User: The target is a (2Fe-2S) ferredoxin domain-containing protein from Pseudobdellovibrionaceae.

Target sequence: MLKNYNPKFTKGSLFICTKCGKDFSDPKPERAEKLKSDLRSDLKEIDAHKKIRVMTSGCLGLCQKDEQTFAYYPNYGEMEMLSTSDDFKTAKSDILTYIKTKL

Starting nanobody, numbered sequentially along the chain: QVQLVESGGGLVQAGGSLRLSCAASGFTSTILGMAWYRQAPGKEREWVAAIIVSNGETRYADSVKGRFTISRDNAKNTVYLQMNSLKPEDTAVYYCNVLTRSSRGRLYTYWGQGTQVTVSA

Modelled complex:
Amino acid sequence: MLKNYNPKFTKGSLFICTKCGKDFSDPKPERAEKLKSDLRSDLKEIDAHKKIRVMTSGCLGLCQKDEQTFAYYPNYGEMEMLSTSDDFKTAKSDILTYIKTKL
Amino acid sequence: QVQLVESGGGLVQAGGSLRLSCAASGFTSTILGMAWYRQAPGKEREWVAAIIVSNGETRYADSVKGRFTISRDNAKNTVYLQMNSLKPEDTAVYYCNVLTRSSRGRLYTYWGQGTQVTVSA
Repeated sequence: MLKNYNPKFTKGSLFICTKCGKDFSDPKPERAEKLKSDLRSDLKEIDAHKKIRVMTSGCLGLCQKDEQTFAYYPNYGEMEMLSTSDDFKTAKSDILTYIKTKL
Repeated sequence: QVQLVESGGGLVQAGGSLRLSCAASGFTSTILGMAWYRQAPGKEREWVAAIIVSNGETRYADSVKGRFTISRDNAKNTVYLQMNSLKPEDTAVYYCNVLTRSSRGRLYTYWGQGTQVTVSA
């Protein structure tokens, strides 16, 4: 028998693809983990770390050359598949700004 | 060709008001949000206010709450910042910022070149 639990994150979950960085023209195999760590810290600074949970995921089934892919799964509504720059600072800024539009 | 053009800056005495505008043109992608940032001499650029296009919600930095109002003209893709009760510490270059999403889901962030606001004592 499956049991349902109350979700801990009130808005949704965001998954950063770990494969993208490994396949960049200039490979960055730890890119997704660094983005996750920095974004979680940024969300805590604005008291949003319990609203959207940033995680990493393996391949999301999306092939985009030299782009960082992520997926957003809202608690309600349709999931979104998105991509951003292969540049770390640009990717972090774009994802954080996107998260702010979902809070 | 994507362009963000800020205007409305200038010199004003403390307690005065200014209205900044940012005209956004050349976008073929969906605009998700628009924001204002500012940078004082010798300081890091800081967020001031944002408006979320999908639901119209506005957000403000604590330092400007109650004094500044962000708004948007949907028909013109223009965002405004009404700045009231200005203080010398509001002196900065103010930058417009826009987040877009392409049809395939690619995010882009765009910055204007800025407009100077100077508040004299």

Expert: All structures and binding outcomes here come from computation, not measurement.

User: The binder's Arg101, in CDR3, forms a salt bridge with target Glu80 and rests against target Leu82. What does Arg101→His do?

Expert: It is expected to reduce affinity sharply, and the complex cannot be modelled reliably. Histidine is shorter and mostly uncharged, so it probably cannot replace the salt bridge. The starting design remains the reference.

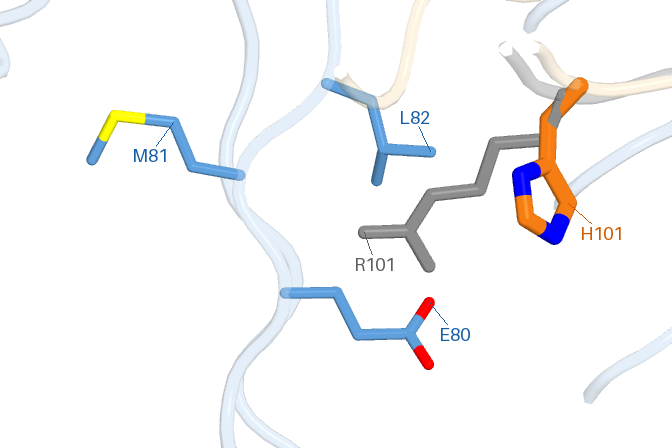
Arg101→His near target Glu80, Met81 and Leu82, with the old side chain gray, the new one orange and target residues blue. In every panel, a dashed line is a polar contact in that particular model; the discussion ignores those that don't recur across predictions.

User: Also in CDR3, Leu99 lies against target Thr97 and Tyr98. Leu107 contacts target Phe70, Leu82, Asp94 and Tyr98, with a backbone hydrogen bond to Ser83. What about Leu99→Asn with Leu107→Asn?

Expert: The pair is expected to reduce affinity greatly, with no dependable binding pose. Polar amides likely suit this largely hydrophobic patch poorly, though their separate effects are unknown.

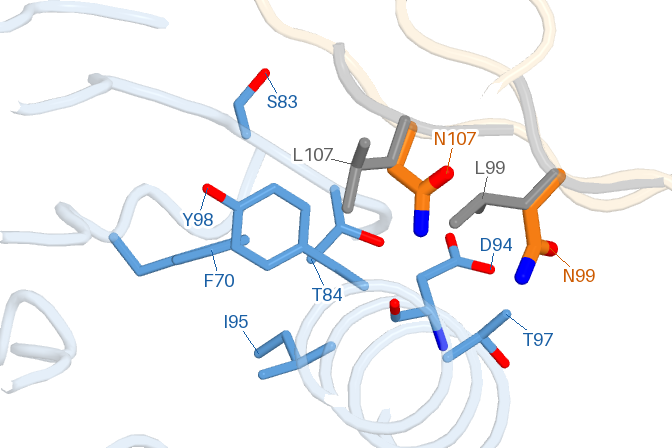
Leu99→Asn and Leu107→Asn overlaid on the reference pose, near target Phe70, Asp94, Thr97 and Tyr98.

User: The binder's Leu32, in CDR1, only grazes target Tyr98 and Thr101. How does Leu32→Ala fare?

Expert: Expect it to reduce affinity, with the pose left uncertain. Such light contacts explain little, but leucine may help support the binder's loops.

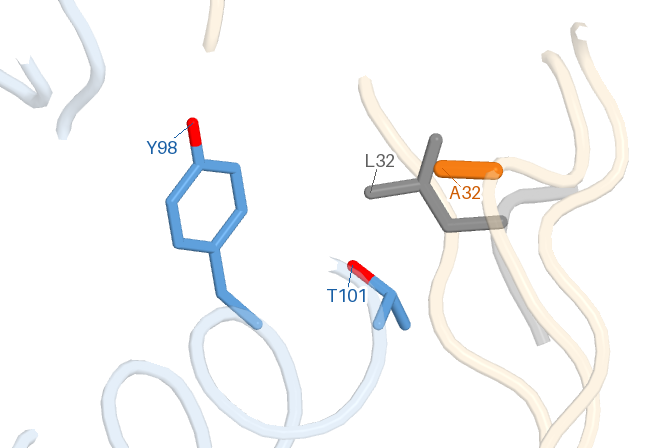
Leu32→Ala beside target Tyr98 and Thr101.

User: Next is Leu99→Phe with Arg106→Lys. Leu99 touches target Thr97 and Tyr98, while Arg106, in CDR3, contacts target Glu67, Ser83 and Thr84 and pairs its charge with Glu67.

Expert: This design is expected to enhance affinity and becomes the reference. Phe99 keeps both contacts on the target helix and adds Asp94. Lys106 retains the Glu67 salt bridge but loses Ser83 and Thr84, and the binder's Arg59 gains a hydrogen bond to the backbone of target Lys100. The ring may cover the helix more fully, but neither change can be credited alone.

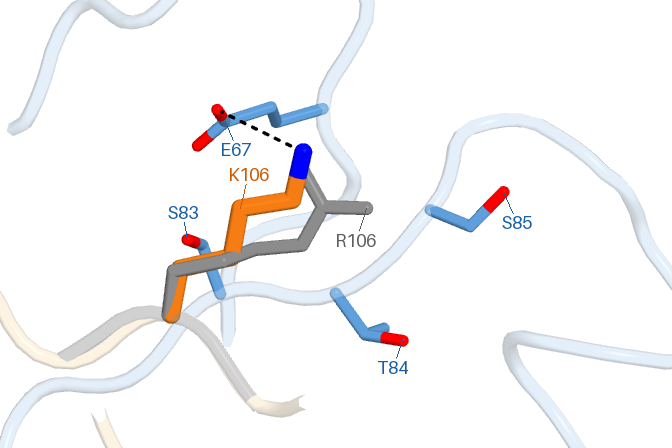
Arg106→Lys near target Glu67, Ser83, Thr84 and Ser85.

User: In CDR3, Arg104 makes a hydrogen bond to target Gln64 and a salt bridge with Glu67. What follows from Arg104→Lys?

Expert: Although the charge is preserved, the change is expected to reduce affinity steeply, and no trustworthy pose emerges. Arginine's longer reach and broad hydrogen-bonding tip may be what this target loop needs.

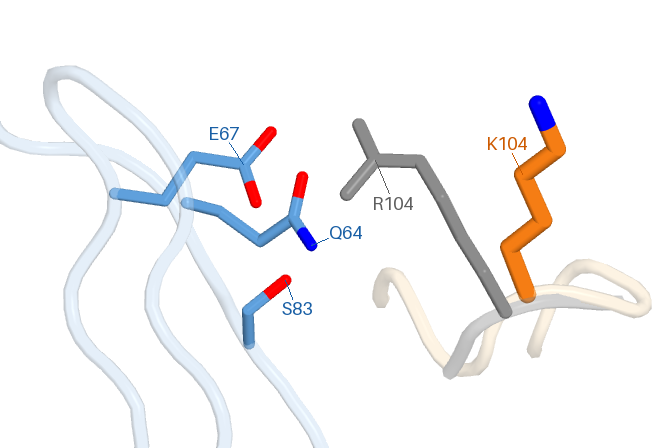
Arg104→Lys near target Gln64, Glu67 and Ser83.

User: Now take Phe99→Leu with Gly105→Thr. Phe99 sits on target Asp94, Thr97 and Tyr98, and Gly105 in CDR3 shares a backbone hydrogen bond with target Ser83.

Expert: Together they are expected to reduce affinity substantially, leaving the binder's placement unclear. Leucine is compatible with the starting pose, so suspicion falls more on threonine, which might crowd the target strand or resist a backbone shape that glycine allows.

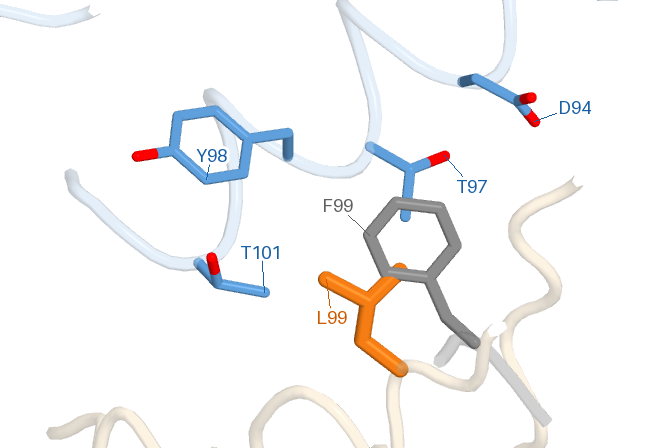
Phe99→Leu near target Asp94, Thr97, Tyr98 and Thr101.

User: What about Phe99→Lys, at the same helix contact, with Arg101→Val, where the binder meets target Glu80 and Leu82?

Expert: These changes are expected to reduce affinity severely, and the modelled complex is unreliable. Valine cannot form the salt bridge, and lysine brings a charge against target Tyr98. Either could be responsible.

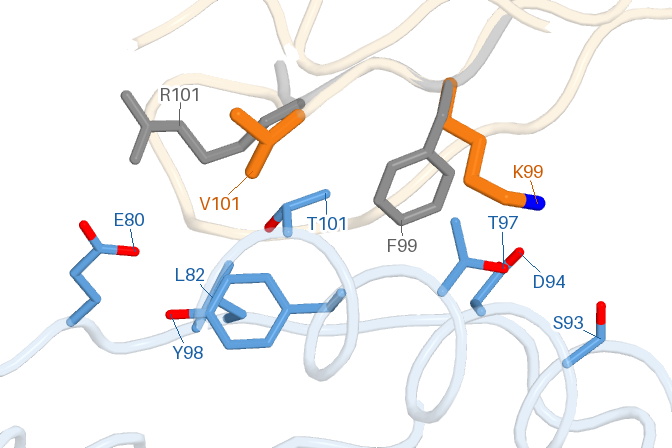
Phe99→Lys and Arg101→Val overlaid on the reference pose, near target Glu80, Leu82, Asp94 and Tyr98.

User: And Phe99→Tyr with Leu107→Val? Both original residues touch target Asp94 and Tyr98, and Leu107 also reaches Phe70 and Leu82.

Expert: That combination is expected to reduce affinity by a wide margin, with no clear pose. Valine may be too short to fill leucine's place, or tyrosine's hydroxyl may fit poorly.

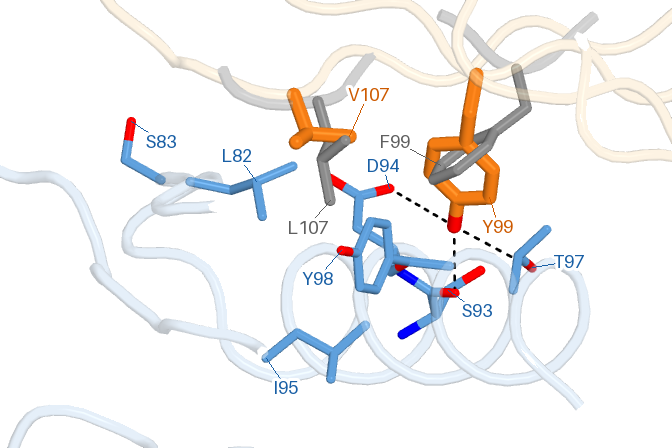
Phe99→Tyr and Leu107→Val near target Leu82, Ser83, Asp94 and Tyr98.

User: Arg59 in CDR2 bonds to the backbone of target Lys100, and Arg104 engages target Gln64 and Glu67. What happens with Arg59→Met and Arg104→Tyr?

Expert: The swaps are expected to reduce affinity heavily, and the pose is unresolved. Methionine cannot donate that hydrogen bond, and tyrosine cannot form a salt bridge. Given the lysine result, losing Arg104 might suffice.

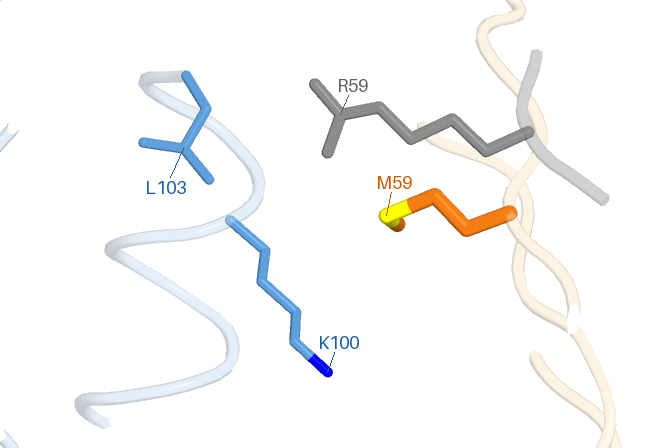
Arg59→Met near target Lys100 and Leu103.

User: Ile52 in CDR2 leans on target Thr101, along the helix that Phe99 contacts. How does Ile52→Tyr do with Phe99→Tyr?

Expert: It is expected to reduce affinity markedly, without a credible pose. Both side chains grow, so crowding against the helix is plausible.

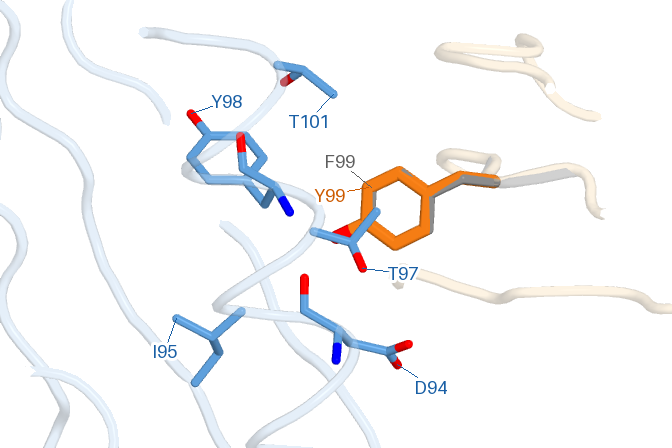
Phe99→Tyr overlaid on the reference pose, near target Asp94, Thr97, Tyr98 and Thr101.

User: Gly33 in CDR1 has no consistent contact with the target. What does Gly33→Gln bring?

Expert: Glutamine is expected to enhance affinity, so this design becomes the reference. Gln33 just brushes target Thr97 and Thr101. It may fill a little space or stiffen CDR1, but those faint contacts do not establish why.

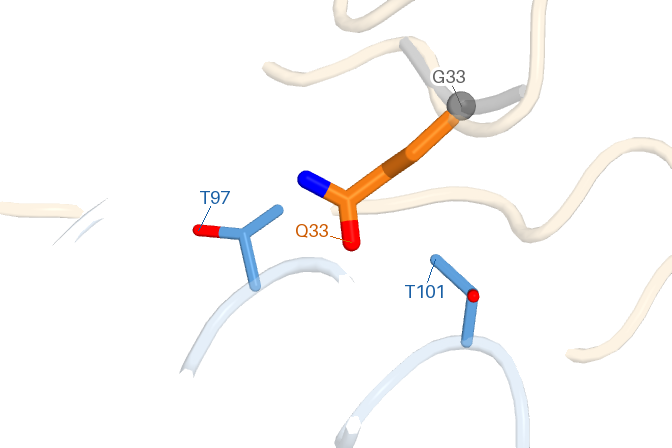
Gly33→Gln beside target Thr97 and Thr101.

User: Next door, the binder's Leu32 lightly touches target Tyr98 and Thr101. What about Leu32→Ile?

Expert: The isomer is expected to reduce affinity drastically. The binder shifts, and Ile32 makes no lasting target contact. Since alanine also fares worse, leucine's particular shape may help position the loops.

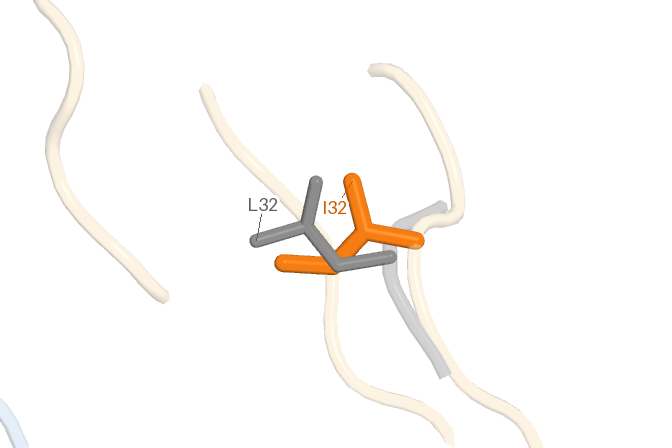
Leu32→Ile with the reference binder overlaid on the new pose, and no target residue close enough to draw.

User: Consider Arg59→Tyr with Lys106→Leu. Arg59 bonds to the backbone of target Lys100, and Lys106 lies against target Glu67 in a salt bridge.

Expert: This design is expected to reduce affinity greatly, and its pose is in doubt. Leucine removes a positive partner for Glu67, a likely cost, though tyrosine may contribute too.

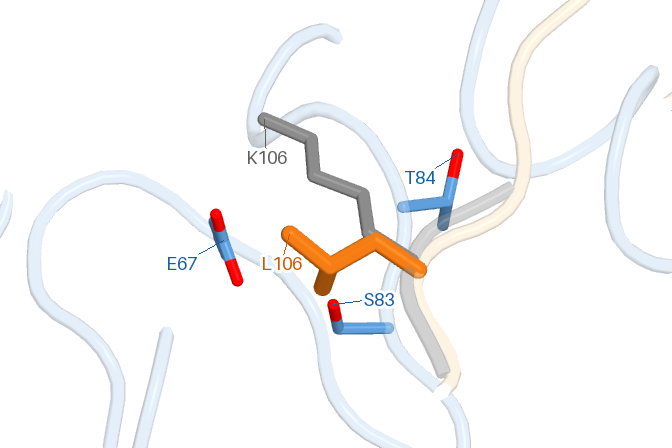
Lys106→Leu overlaid on the reference pose, near target Glu67, Ser83 and Thr84.

User: With Gln33 now in the binder, what do Ile52→Tyr and Phe99→Tyr do? The original residues still touch target Thr101 and target Asp94, Thr97 and Tyr98, respectively.

Expert: Again they are expected to reduce affinity sharply, with no reliable pose. Gln33 apparently does not make room for the two tyrosines.

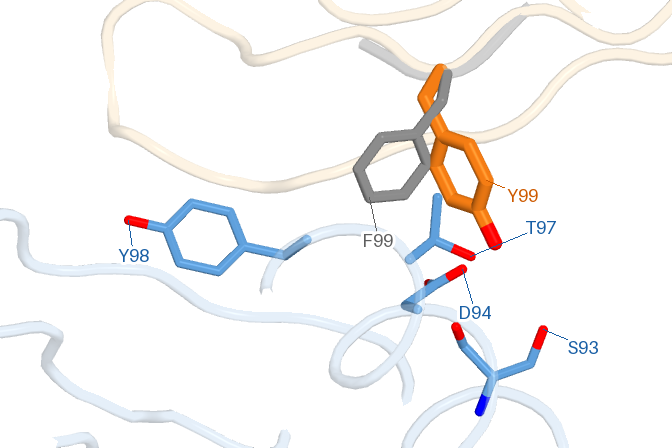
Phe99→Tyr overlaid on the reference pose, near target Ser93, Asp94, Thr97 and Tyr98.

User: In this reference, Arg104 only skims target Gln64 and Met81, while Phe99 keeps its helix contacts. How about Phe99→Ile with Arg104→Lys?

Expert: The pair is expected to reduce affinity strongly, and the binder cannot be placed with confidence. Isoleucine may cover less of the helix, but Arg104→Lys alone already carries a large predicted penalty. Arginine's light contacts here do not explain that sensitivity.

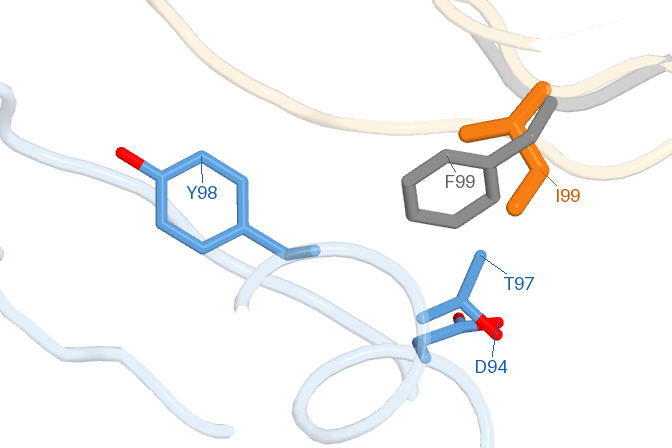
Phe99→Ile overlaid on the reference pose, near target Asp94, Thr97 and Tyr98.

User: Arg101 contacts target Leu82 and pairs with Glu80, and Thr109 in CDR3 forms a hydrogen bond with target Asp94. What about Arg101→Phe with Thr109→Pro?

Expert: Expect these to reduce affinity by a lot, with no convincing pose. Neither new side chain can make the original polar bond, and proline may also distort CDR3.

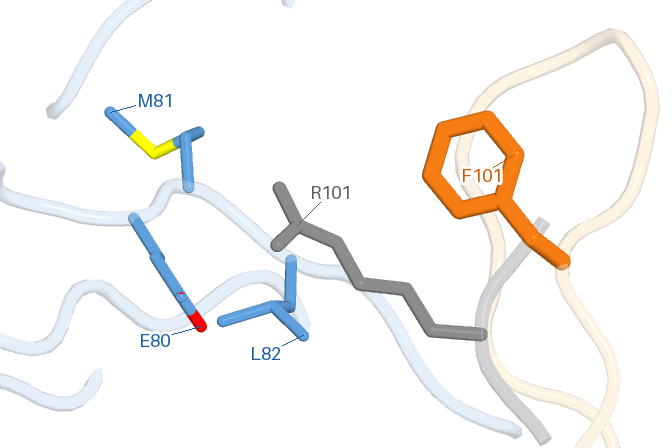
Arg101→Phe near target Glu80, Met81 and Leu82.

User: Ile52 rests on target Thr101, while Tyr108 in CDR3 has no regular target contact. What comes of Ile52→Thr with Tyr108→Lys?

Expert: They are expected to enhance affinity, making this design the reference. Thr52 still touches target Thr101, Lys108 makes no stable contact, and the binder's Arg59 loses its hydrogen bond to target Lys100. A smaller, polar residue might suit position 52, but the contacts neither explain the gain nor separate the changes.

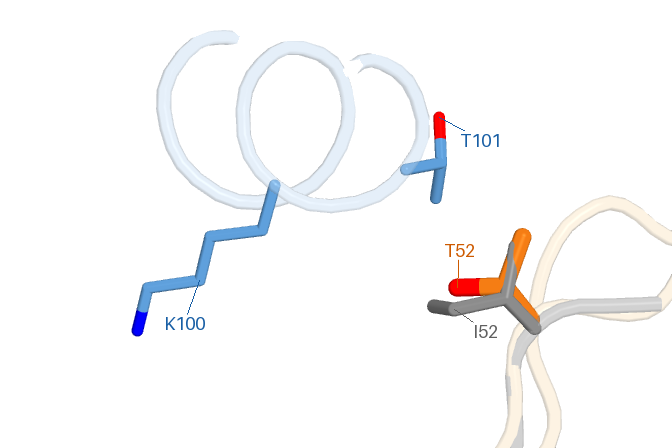
Ile52→Thr near target Lys100 and Thr101.

User: Which design is best overall?

Expert: That last one, which carries Gly33→Gln, Ile52→Thr, Leu99→Phe, Arg106→Lys and Tyr108→Lys. It is expected to enhance affinity greatly over the start, and its interface is predicted with confidence.

Final sequence: QVQLVESGGGLVQAGGSLRLSCAASGFTSTILQMAWYRQAPGKEREWVAAITVSNGETRYADSVKGRFTISRDNAKNTVYLQMNSLKPEDTAVYYCNVFTRSSRGKLKTYWGQGTQVTVSA

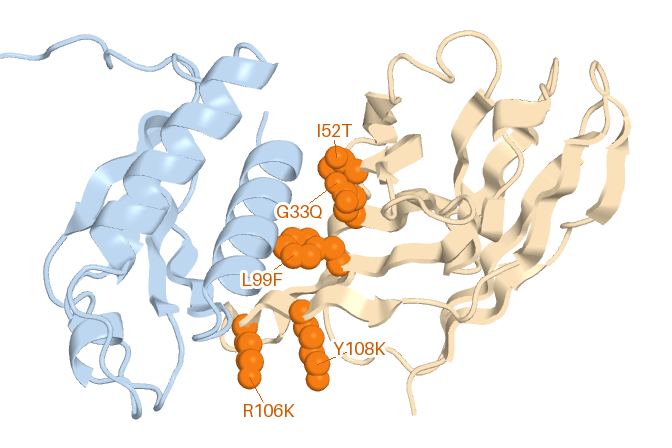
The final complex, with the target pale blue, the binder pale orange and side chains that differ from the start as orange spheres.

User: What does this target want from a binder?

Expert: The predictions favor an interface carried by CDR3 with a hydrophobic center. The binder's Leu107 sits among target Phe70, Leu82, Asp94 and Tyr98, and Phe99 covers the helix at Asp94, Thr97 and Tyr98. Gly105 and Leu107 make backbone hydrogen bonds to target Ser83, and Thr109 bonds to target Asp94.

Around that center, they favor positive charges facing the target's glutamates: Arg101 for Glu80, and Arg104 and Lys106 for Glu67, with arginine also workable at 106. Outside CDR3, they favor the binder's Leu32, Gln33 and a compact residue such as Thr52 against target Thr101. Arg59's hydrogen bond appears dispensable.

The clearest changes to avoid, each tried alone, are histidine at 101, lysine at 104, and alanine or isoleucine at 32. Evidence from paired changes also argues, less firmly, against shortening Leu107, putting polar groups at 99, enlarging residue 52 or Gly105, removing the charge at 106, or placing proline at 109.